Interviewer: A proline sits in a loop of this N-acetyltransferase, among leucine, methionine and phenylalanine. The enzyme is our target, and the binder is a 69-residue minibinder.

The target sequence is: MRFEPFVLDGEHQRVPVSIEPMTQEDAESTDSPPTWQTSWTSEYLADDRFEKYAAKAGNELIALGAYEILEHSLVVHIAYMEAQPGSNPTMDGGRPKYAGIGRLMIAYGIKLSIDNGFAGDVVLEAKTGELARHYERDFGAVRLPMFASSAPRYLIADEAAKRIFFTYLA

The starting binder is: MSEKMSKEEFIKIIEKLFAKLEEDIDLDDDDLKEIEKDFAEKIENAGSNEEAISVFRIFIKVFRYFASQ

The predicted pose of the binder on its target:
């Protein structure tokens, strides 16, 4: 079995996606129109604790993700992920160009977890109540107890992680 | 050779381990109570032993995560 990333176009057809380490050019493009919500050239995201990846449909940059390999916790932390403006529902009031970007970037975090021997376990924050409900309902996420003042963090593991990852196995 | 645990035994283990989290980690008490309640309800409502074991495995991963902090 092989991990074969894809997204869906407006005709609901699978569009192949490559996921590779983010380049400086990828990061800089987020600061030019149409500008992304996050500046991927920021000093915060430049921290080398993050492994950053770019998802591309052909030559089109469609998503970026920043991941932490938390060896002592045996999880991958999905620290940031963002879809291109034309596909980001929070930025585009019309129809997104591609669907399924969020699921894909979570699946890549699960792949990193598997590759590191963490069994596909991933954690991520929900910064809004809408995201929290989305993670719980649509990705089977389980709330983690938190230290005070942190955004709620969620675990995706076991059968939930399998279902997400299985979407992209050929 | 397997010894099957009852739902009540699973719930007792969950309660004991959450009590240890309250002692050893400075966590929000409301969050701990809500999460404990959710796991206990899922165990209580499990329709099979396999389902109860699956819920318990997730609980153990939650506990491990906080023990590693």
């Amino acid at each position: 079995m092989r991990f074969e990333p894809f997204v869906l176009d407006g005709e609901h057809q699978r569009v192949p996606v490559s996921i590779e380490p983010m380049t400086q050019e990828d990061a800089e493009s987020t600061d030019s129109p149409p500008t992304w919500q996050t500046s991927w050239t920021s000093e915060y995201l430049a921290d080398d604790r993050f492994e950053k990846y770019a998802a591309k449909a052909g030559n089109e940059l469609i998503a970026l993700g920043a991941y932490e390999i938390l060896e002592h916790s045996l999880v991958v932390h999905i620290a940031y992920m963002e879809a291109q403006p034309g596909s980001n529902p929070t930025m585009d009031g019309g129809r997104p160009k591609y669907a399924g970007i969020g699921r894909l970037m979570i699946a890549y975090g699960i792949k990193l977890s598997i590759d590191n021997g963490f069994a596909g376990d991933v954690v991520l924050e929900a910064k809004t109540g809408e995201l929290a409900r989305h993670y719980e309902r649509d990705f089977g996420a389980v709330r983690l107890p938190m230290f005070a003042s942190s955004a709620p963090r969620y675990l995706i593991a076991d059968e939930a992680a399998k279902r997400i990852f299985f979407t992209y196995l050929a | 050779m397997s010894e099957k645990m009852s739902k009540e035994e699973f719930i007792k283990i969950i309660e004991k381990l959450f009590a240890k989290l309250e002692e050893d980690i400075d966590l929000d008490d409301d969050d701990l109570k809500e999460i404990e309640k959710d796991f206990a309800e899922k165990i209580e409502n499990a329709g099979s032993n396999e389902e109860a074991i699956s819920v318990f495995r997730i609980f153990i991963k939650v506990f491990r995560y906080f023990a590693s902090q």

How do they meet?

Designer: The binder's second and third helices lie against that proline, the target's Pro145, and its surroundings. Every structure and binding effect here comes from computation, not measurement. Each round makes one replacement in the best design so far, and only improvements are carried forward.

Interviewer: The binder's Ile58, in the third helix, rests on the target's Val142, Ala157 and Asp158. Is binding impaired by I58H?

Designer: Yes, it's predicted to be impaired. No reliable pose emerges, but a polar ring may suit the small nonpolar valine and alanine poorly.

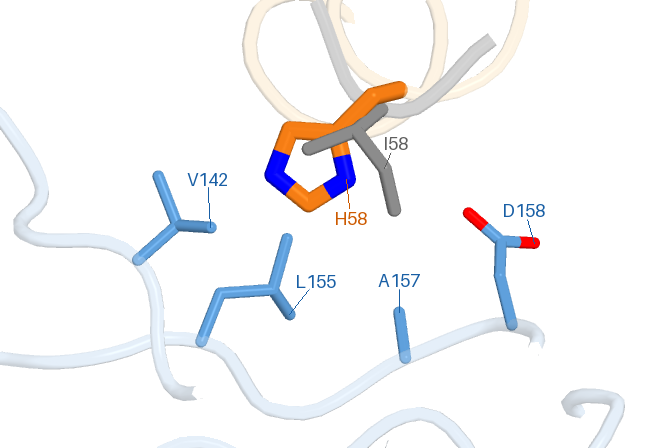
I58H, with the old side chain gray, the new one orange, and target Val142, Leu155, Ala157 and Asp158 blue. Throughout, dashed lines are the polar contacts of just the one model drawn; the text follows the consensus of the predictions, so the two can differ.

Interviewer: I58W puts tryptophan against that same patch. If I order it, should I expect better or worse binding than with isoleucine?

Designer: Worse; predicted binding drops. The binder's placement is uncertain, though tryptophan's rigid bulk could be hard to accommodate.

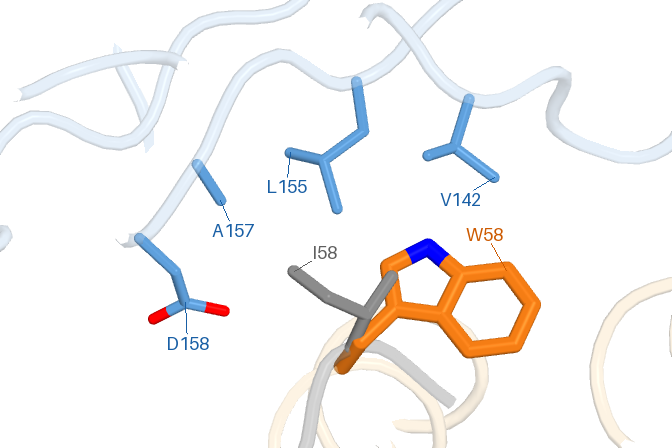
I58W beside target Val142, Leu155, Ala157 and Asp158.

Interviewer: That isoleucine's contacts include the target's acidic Asp158. How does I58R affect the bound state?

Designer: The modelled bound state is destabilised, with no dependable arrangement. Any attraction to the aspartate may be outweighed by putting charge against nonpolar neighbours.

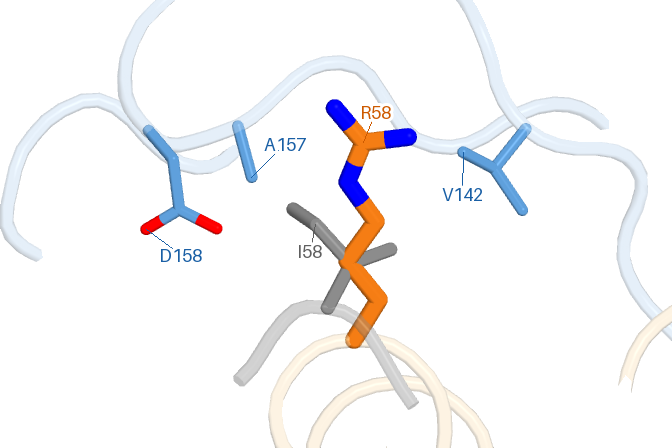
I58R beside target Val142, Ala157 and Asp158.

Interviewer: One turn along, the binder's Lys61 lies against the target's Asp121 and Asp158 and forms salt bridges with them. Is binding increased, decreased or unchanged by K61R?

Designer: Decreased, in the prediction, and the pose is unresolved. Arginine keeps the charge, so the size or shape of the charged group probably matters.

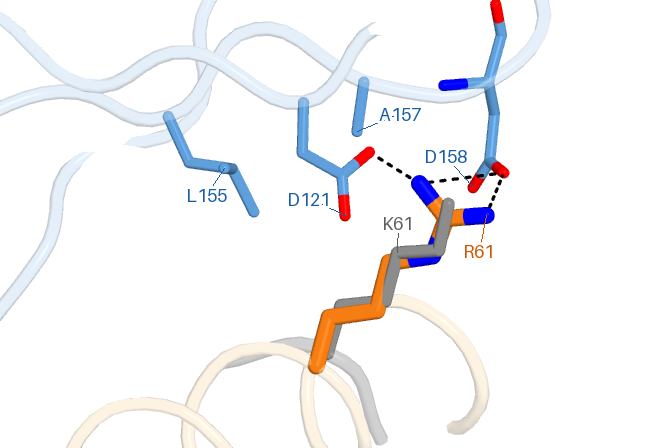
K61R among target Asp121, Leu155, Ala157 and Asp158.

Interviewer: The binder's last residue, Gln69, hydrogen-bonds to the target's Ser73 and leans on its Phe147. Does Q69L improve binding, or is it a liability?

Designer: Neither; it's predicted to be neutral, so glutamine stays. Leucine only grazes those residues, while the binder's Asp28 gains a backbone-to-backbone hydrogen bond with the target's Met146, perhaps offsetting the loss.

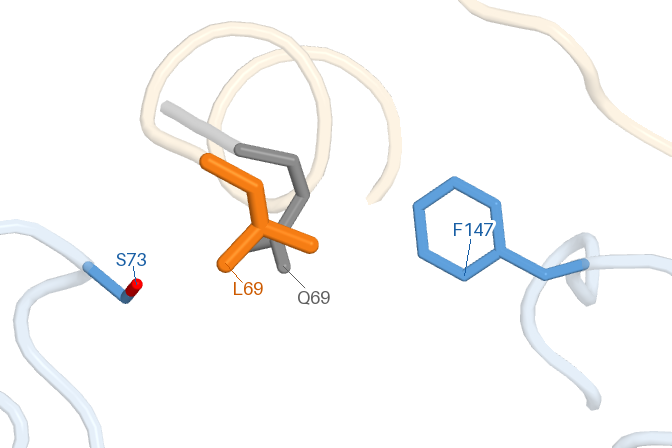
Q69L near target Ser73 and Phe147.

Interviewer: The binder's Arg57, in the third helix, just brushes the target's Asp158. Is binding impaired by R57Y?

Designer: Yes, computed binding is impaired, with no trustworthy pose. So faint a contact doesn't explain that, although arginine's charge could help at a distance.

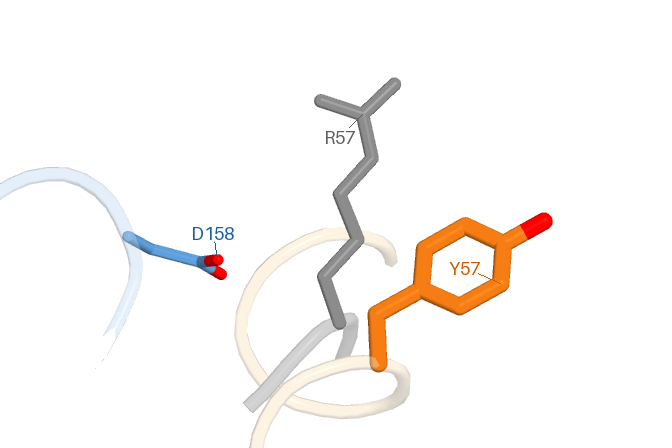
R57Y laid onto the earlier design's pose, near target Asp158.

Interviewer: On the same helix, Arg64 touches the target's Leu74 and forms a salt bridge with its Asp121. Would R64Y bind better or worse than the best design so far?

Designer: Worse; expected binding falls. The new contacts can't be assigned, but tyrosine has no positive charge to pair with the aspartate, a plausible cause.

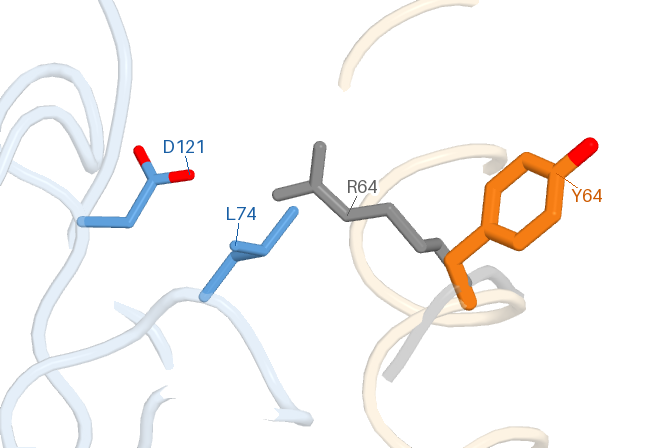
R64Y overlaid on the earlier pose, with target Leu74 and Asp121.

Interviewer: Phe39, in the binder's second helix, hardly reaches the target's Val142. How would you characterise the impact of F39L?

Designer: The bound state is predicted to be destabilised, and its geometry is unclear. The contacts offer little explanation; the ring might support the binder's own fold.

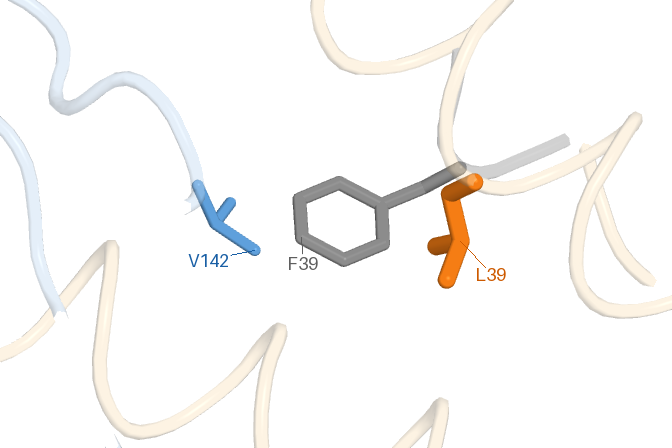
F39L overlaid on the earlier pose, near target Val142.

Interviewer: Back to the binder's Ile58, on the target's Val142, Ala157 and Asp158. How do you classify the effect of I58M on binding?

Designer: Essentially unchanged, as computed, so isoleucine stays. Methionine keeps those contacts and adds the target's Leu155. Set against histidine, tryptophan and arginine, this suggests the patch prefers a nonpolar chain without a ring.

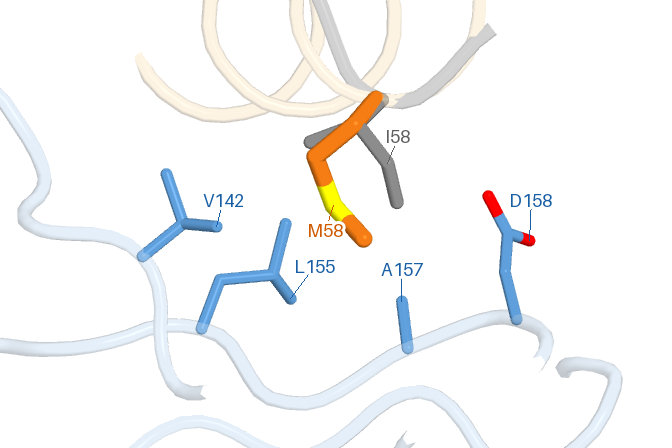
I58M beside target Val142, Leu155, Ala157 and Asp158.

Interviewer: Tyr65, in the binder's third helix, nestles against the target's Ser73, Val75 and Leu144 and hydrogen-bonds to its Arg153. Is Y65W an improvement or a liability?

Designer: A predicted liability, with no convincing pose. Tryptophan is larger and lacks the hydroxyl, so it may spoil both the fit and the hydrogen bond.

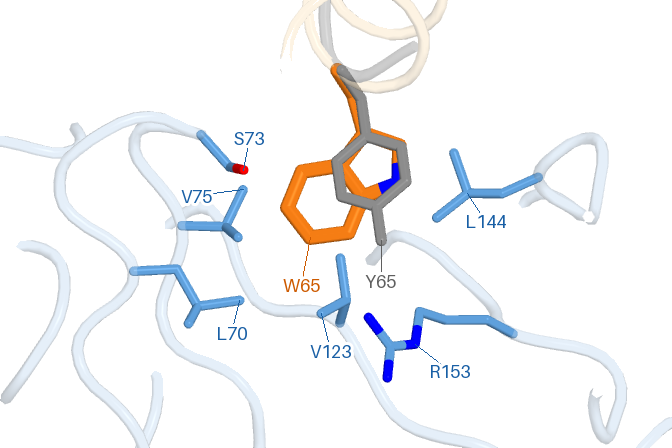
Y65W overlaid on the earlier pose, with target Ser73, Val75, Val123, Leu144 and Arg153.

Interviewer: K61N replaces the binder lysine that pairs with the target's Asp121 and Asp158. Is binding impaired?

Designer: Yes, modelled binding is impaired, and the placement is doubtful. Asparagine is short and neutral. Since arginine also fares worse, the position seems to need lysine's shape as well as its charge.

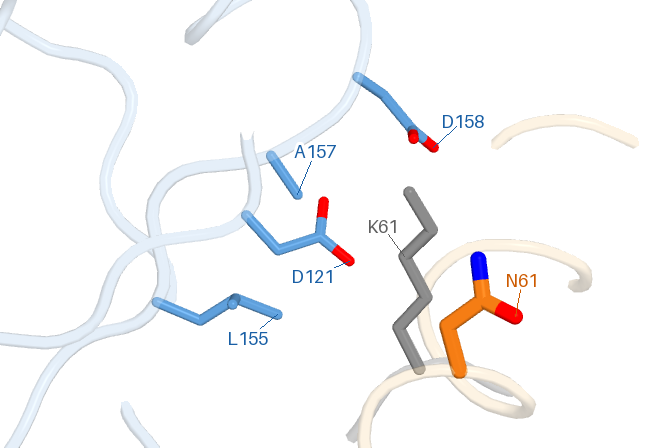
K61N overlaid on the earlier pose, with target Asp121, Leu155, Ala157 and Asp158.

Interviewer: Y65D replaces the binder tyrosine that meets the target's Ser73, Val75, Leu144 and Arg153. Before I order it, does it bind better or worse?

Designer: Worse; binding is expected to drop, and no clear pose emerges. Aspartate could attract the arginine but probably can't cover the nonpolar surface. Like tryptophan, it lacks tyrosine's hydroxyl-tipped single ring.

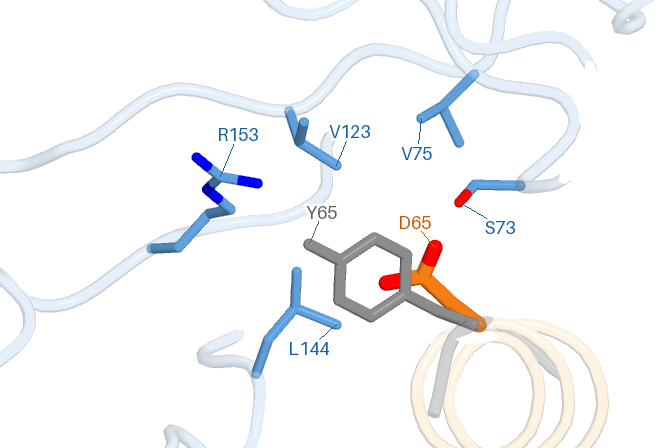
Y65D overlaid on the earlier pose, with target Ser73, Val75, Val123, Leu144 and Arg153.

Interviewer: Ser68, ending the binder's third helix, hydrogen-bonds to the target's Ser73. What does S68T do to the bound state?

Designer: The modelled bound state is stabilised, making this the best design so far. Threonine keeps the hydrogen bond and also presses against the target's His72 and Ser73, so its extra methyl likely improves the fit. That comes despite lost packing of binder Lys61 on target Asp158 and binder Tyr65 on target Ser73.

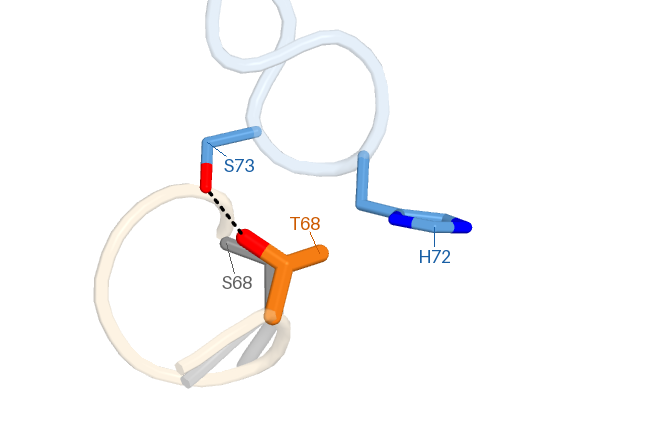
S68T beside target His72 and Ser73.

Interviewer: With Thr68 in place, the binder's Asp31, in the second helix, forms a salt bridge with the target's Arg143 and hydrogen-bonds to the backbone of its Met146. Does D31N leave binding increased, decreased or unchanged?

Designer: About unchanged, by prediction, so aspartate stays. Asparagine loses the salt bridge but keeps the hydrogen bond and settles against Met146. Either the bridge contributes little or the new contact compensates.

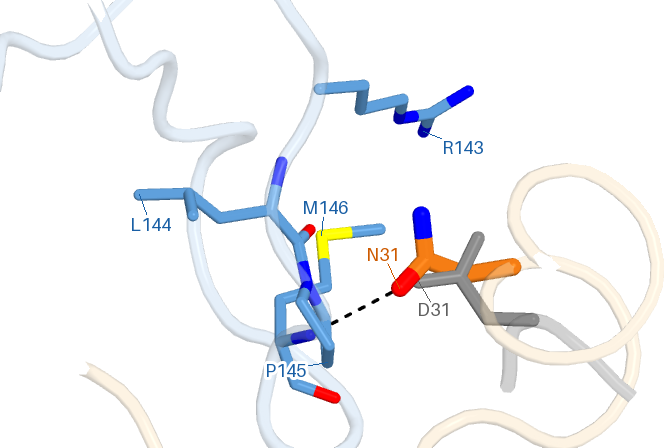
D31N beside target Arg143, Leu144, Pro145 and Met146.

Interviewer: A turn further on, the binder's Ile35 lies across the target's Arg143, Leu144 and Pro145. Does I35S improve binding, or is it a liability?

Designer: It greatly improves predicted binding and joins S68T in the best design so far. Serine touches only Pro145, and the binder's Glu34 loses its salt bridge to the target's Arg143. Those losses don't explain the gain, but a smaller side chain may let the helix sit more comfortably against the loop.

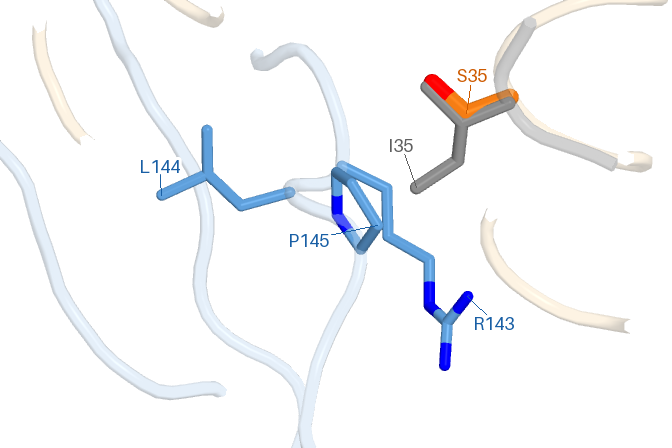
I35S beside target Arg143, Leu144 and Pro145.

Interviewer: Phe66, in the binder's third helix, rests on the target's Leu144 and Pro145. Is binding impaired by F66V?

Designer: Not at all; it's predicted to be enhanced, and the replacement is kept. Valine retains just the Pro145 contact. Meanwhile the binder's Val62, Tyr65 and Gln69 pick up contacts with the target's Pro145, Ser73 and Phe147, respectively. Removing the ring may let these neighbours move closer.

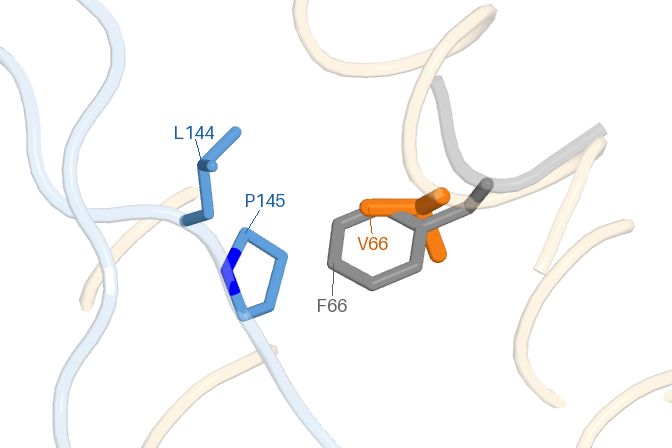
F66V beside target Leu144 and Pro145.

Interviewer: Which design is best overall?

Designer: The one carrying I35S, F66V and S68T. It's predicted to bind far better than the start, with a confidently modelled interface.

Its sequence is: MSEKMSKEEFIKIIEKLFAKLEEDIDLDDDDLKESEKDFAEKIENAGSNEEAISVFRIFIKVFRYVATQ

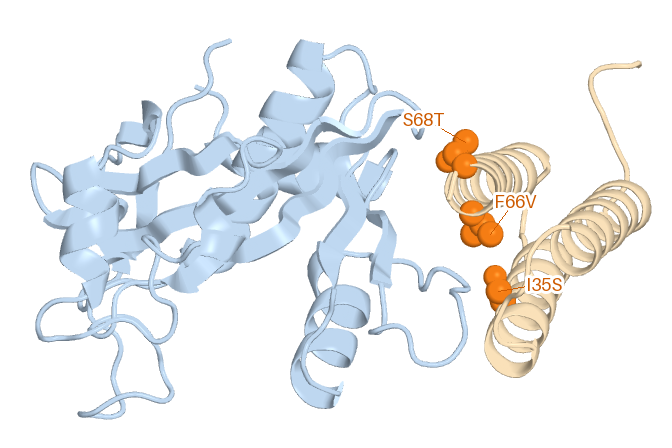
The final complex, with the target pale blue, the binder pale orange, and the side chains from I35S, F66V and S68T as orange spheres.

Interviewer: So what does this target want from a binder?

Designer: The predictions favour a third helix that carries much of the interface. It offers isoleucine or methionine at 58 for the target's Val142 and Ala157, lysine at 61 for its Asp121 and Asp158, and arginine at 64 for its Asp121. Tyrosine at 65 covers nonpolar surface and hydrogen-bonds to the target's Arg153, while threonine at 68 meets its His72 and Ser73.

Against the target's Pro145, the predictions favour smaller side chains: serine at binder position 35 and valine at 66. Aspartate or asparagine at 31 can hydrogen-bond to the target's Met146 backbone, and the binder's Ile25 and Leu27, never varied, cover the target's Phe147.

They disfavour rings or positive charge at 58, arginine or asparagine at 61, tyrosine at 57 or 64, tryptophan or aspartate at 65, and leucine at 39. As positions 39 and 57 suggest, a residue that scarcely meets the target isn't necessarily free to change.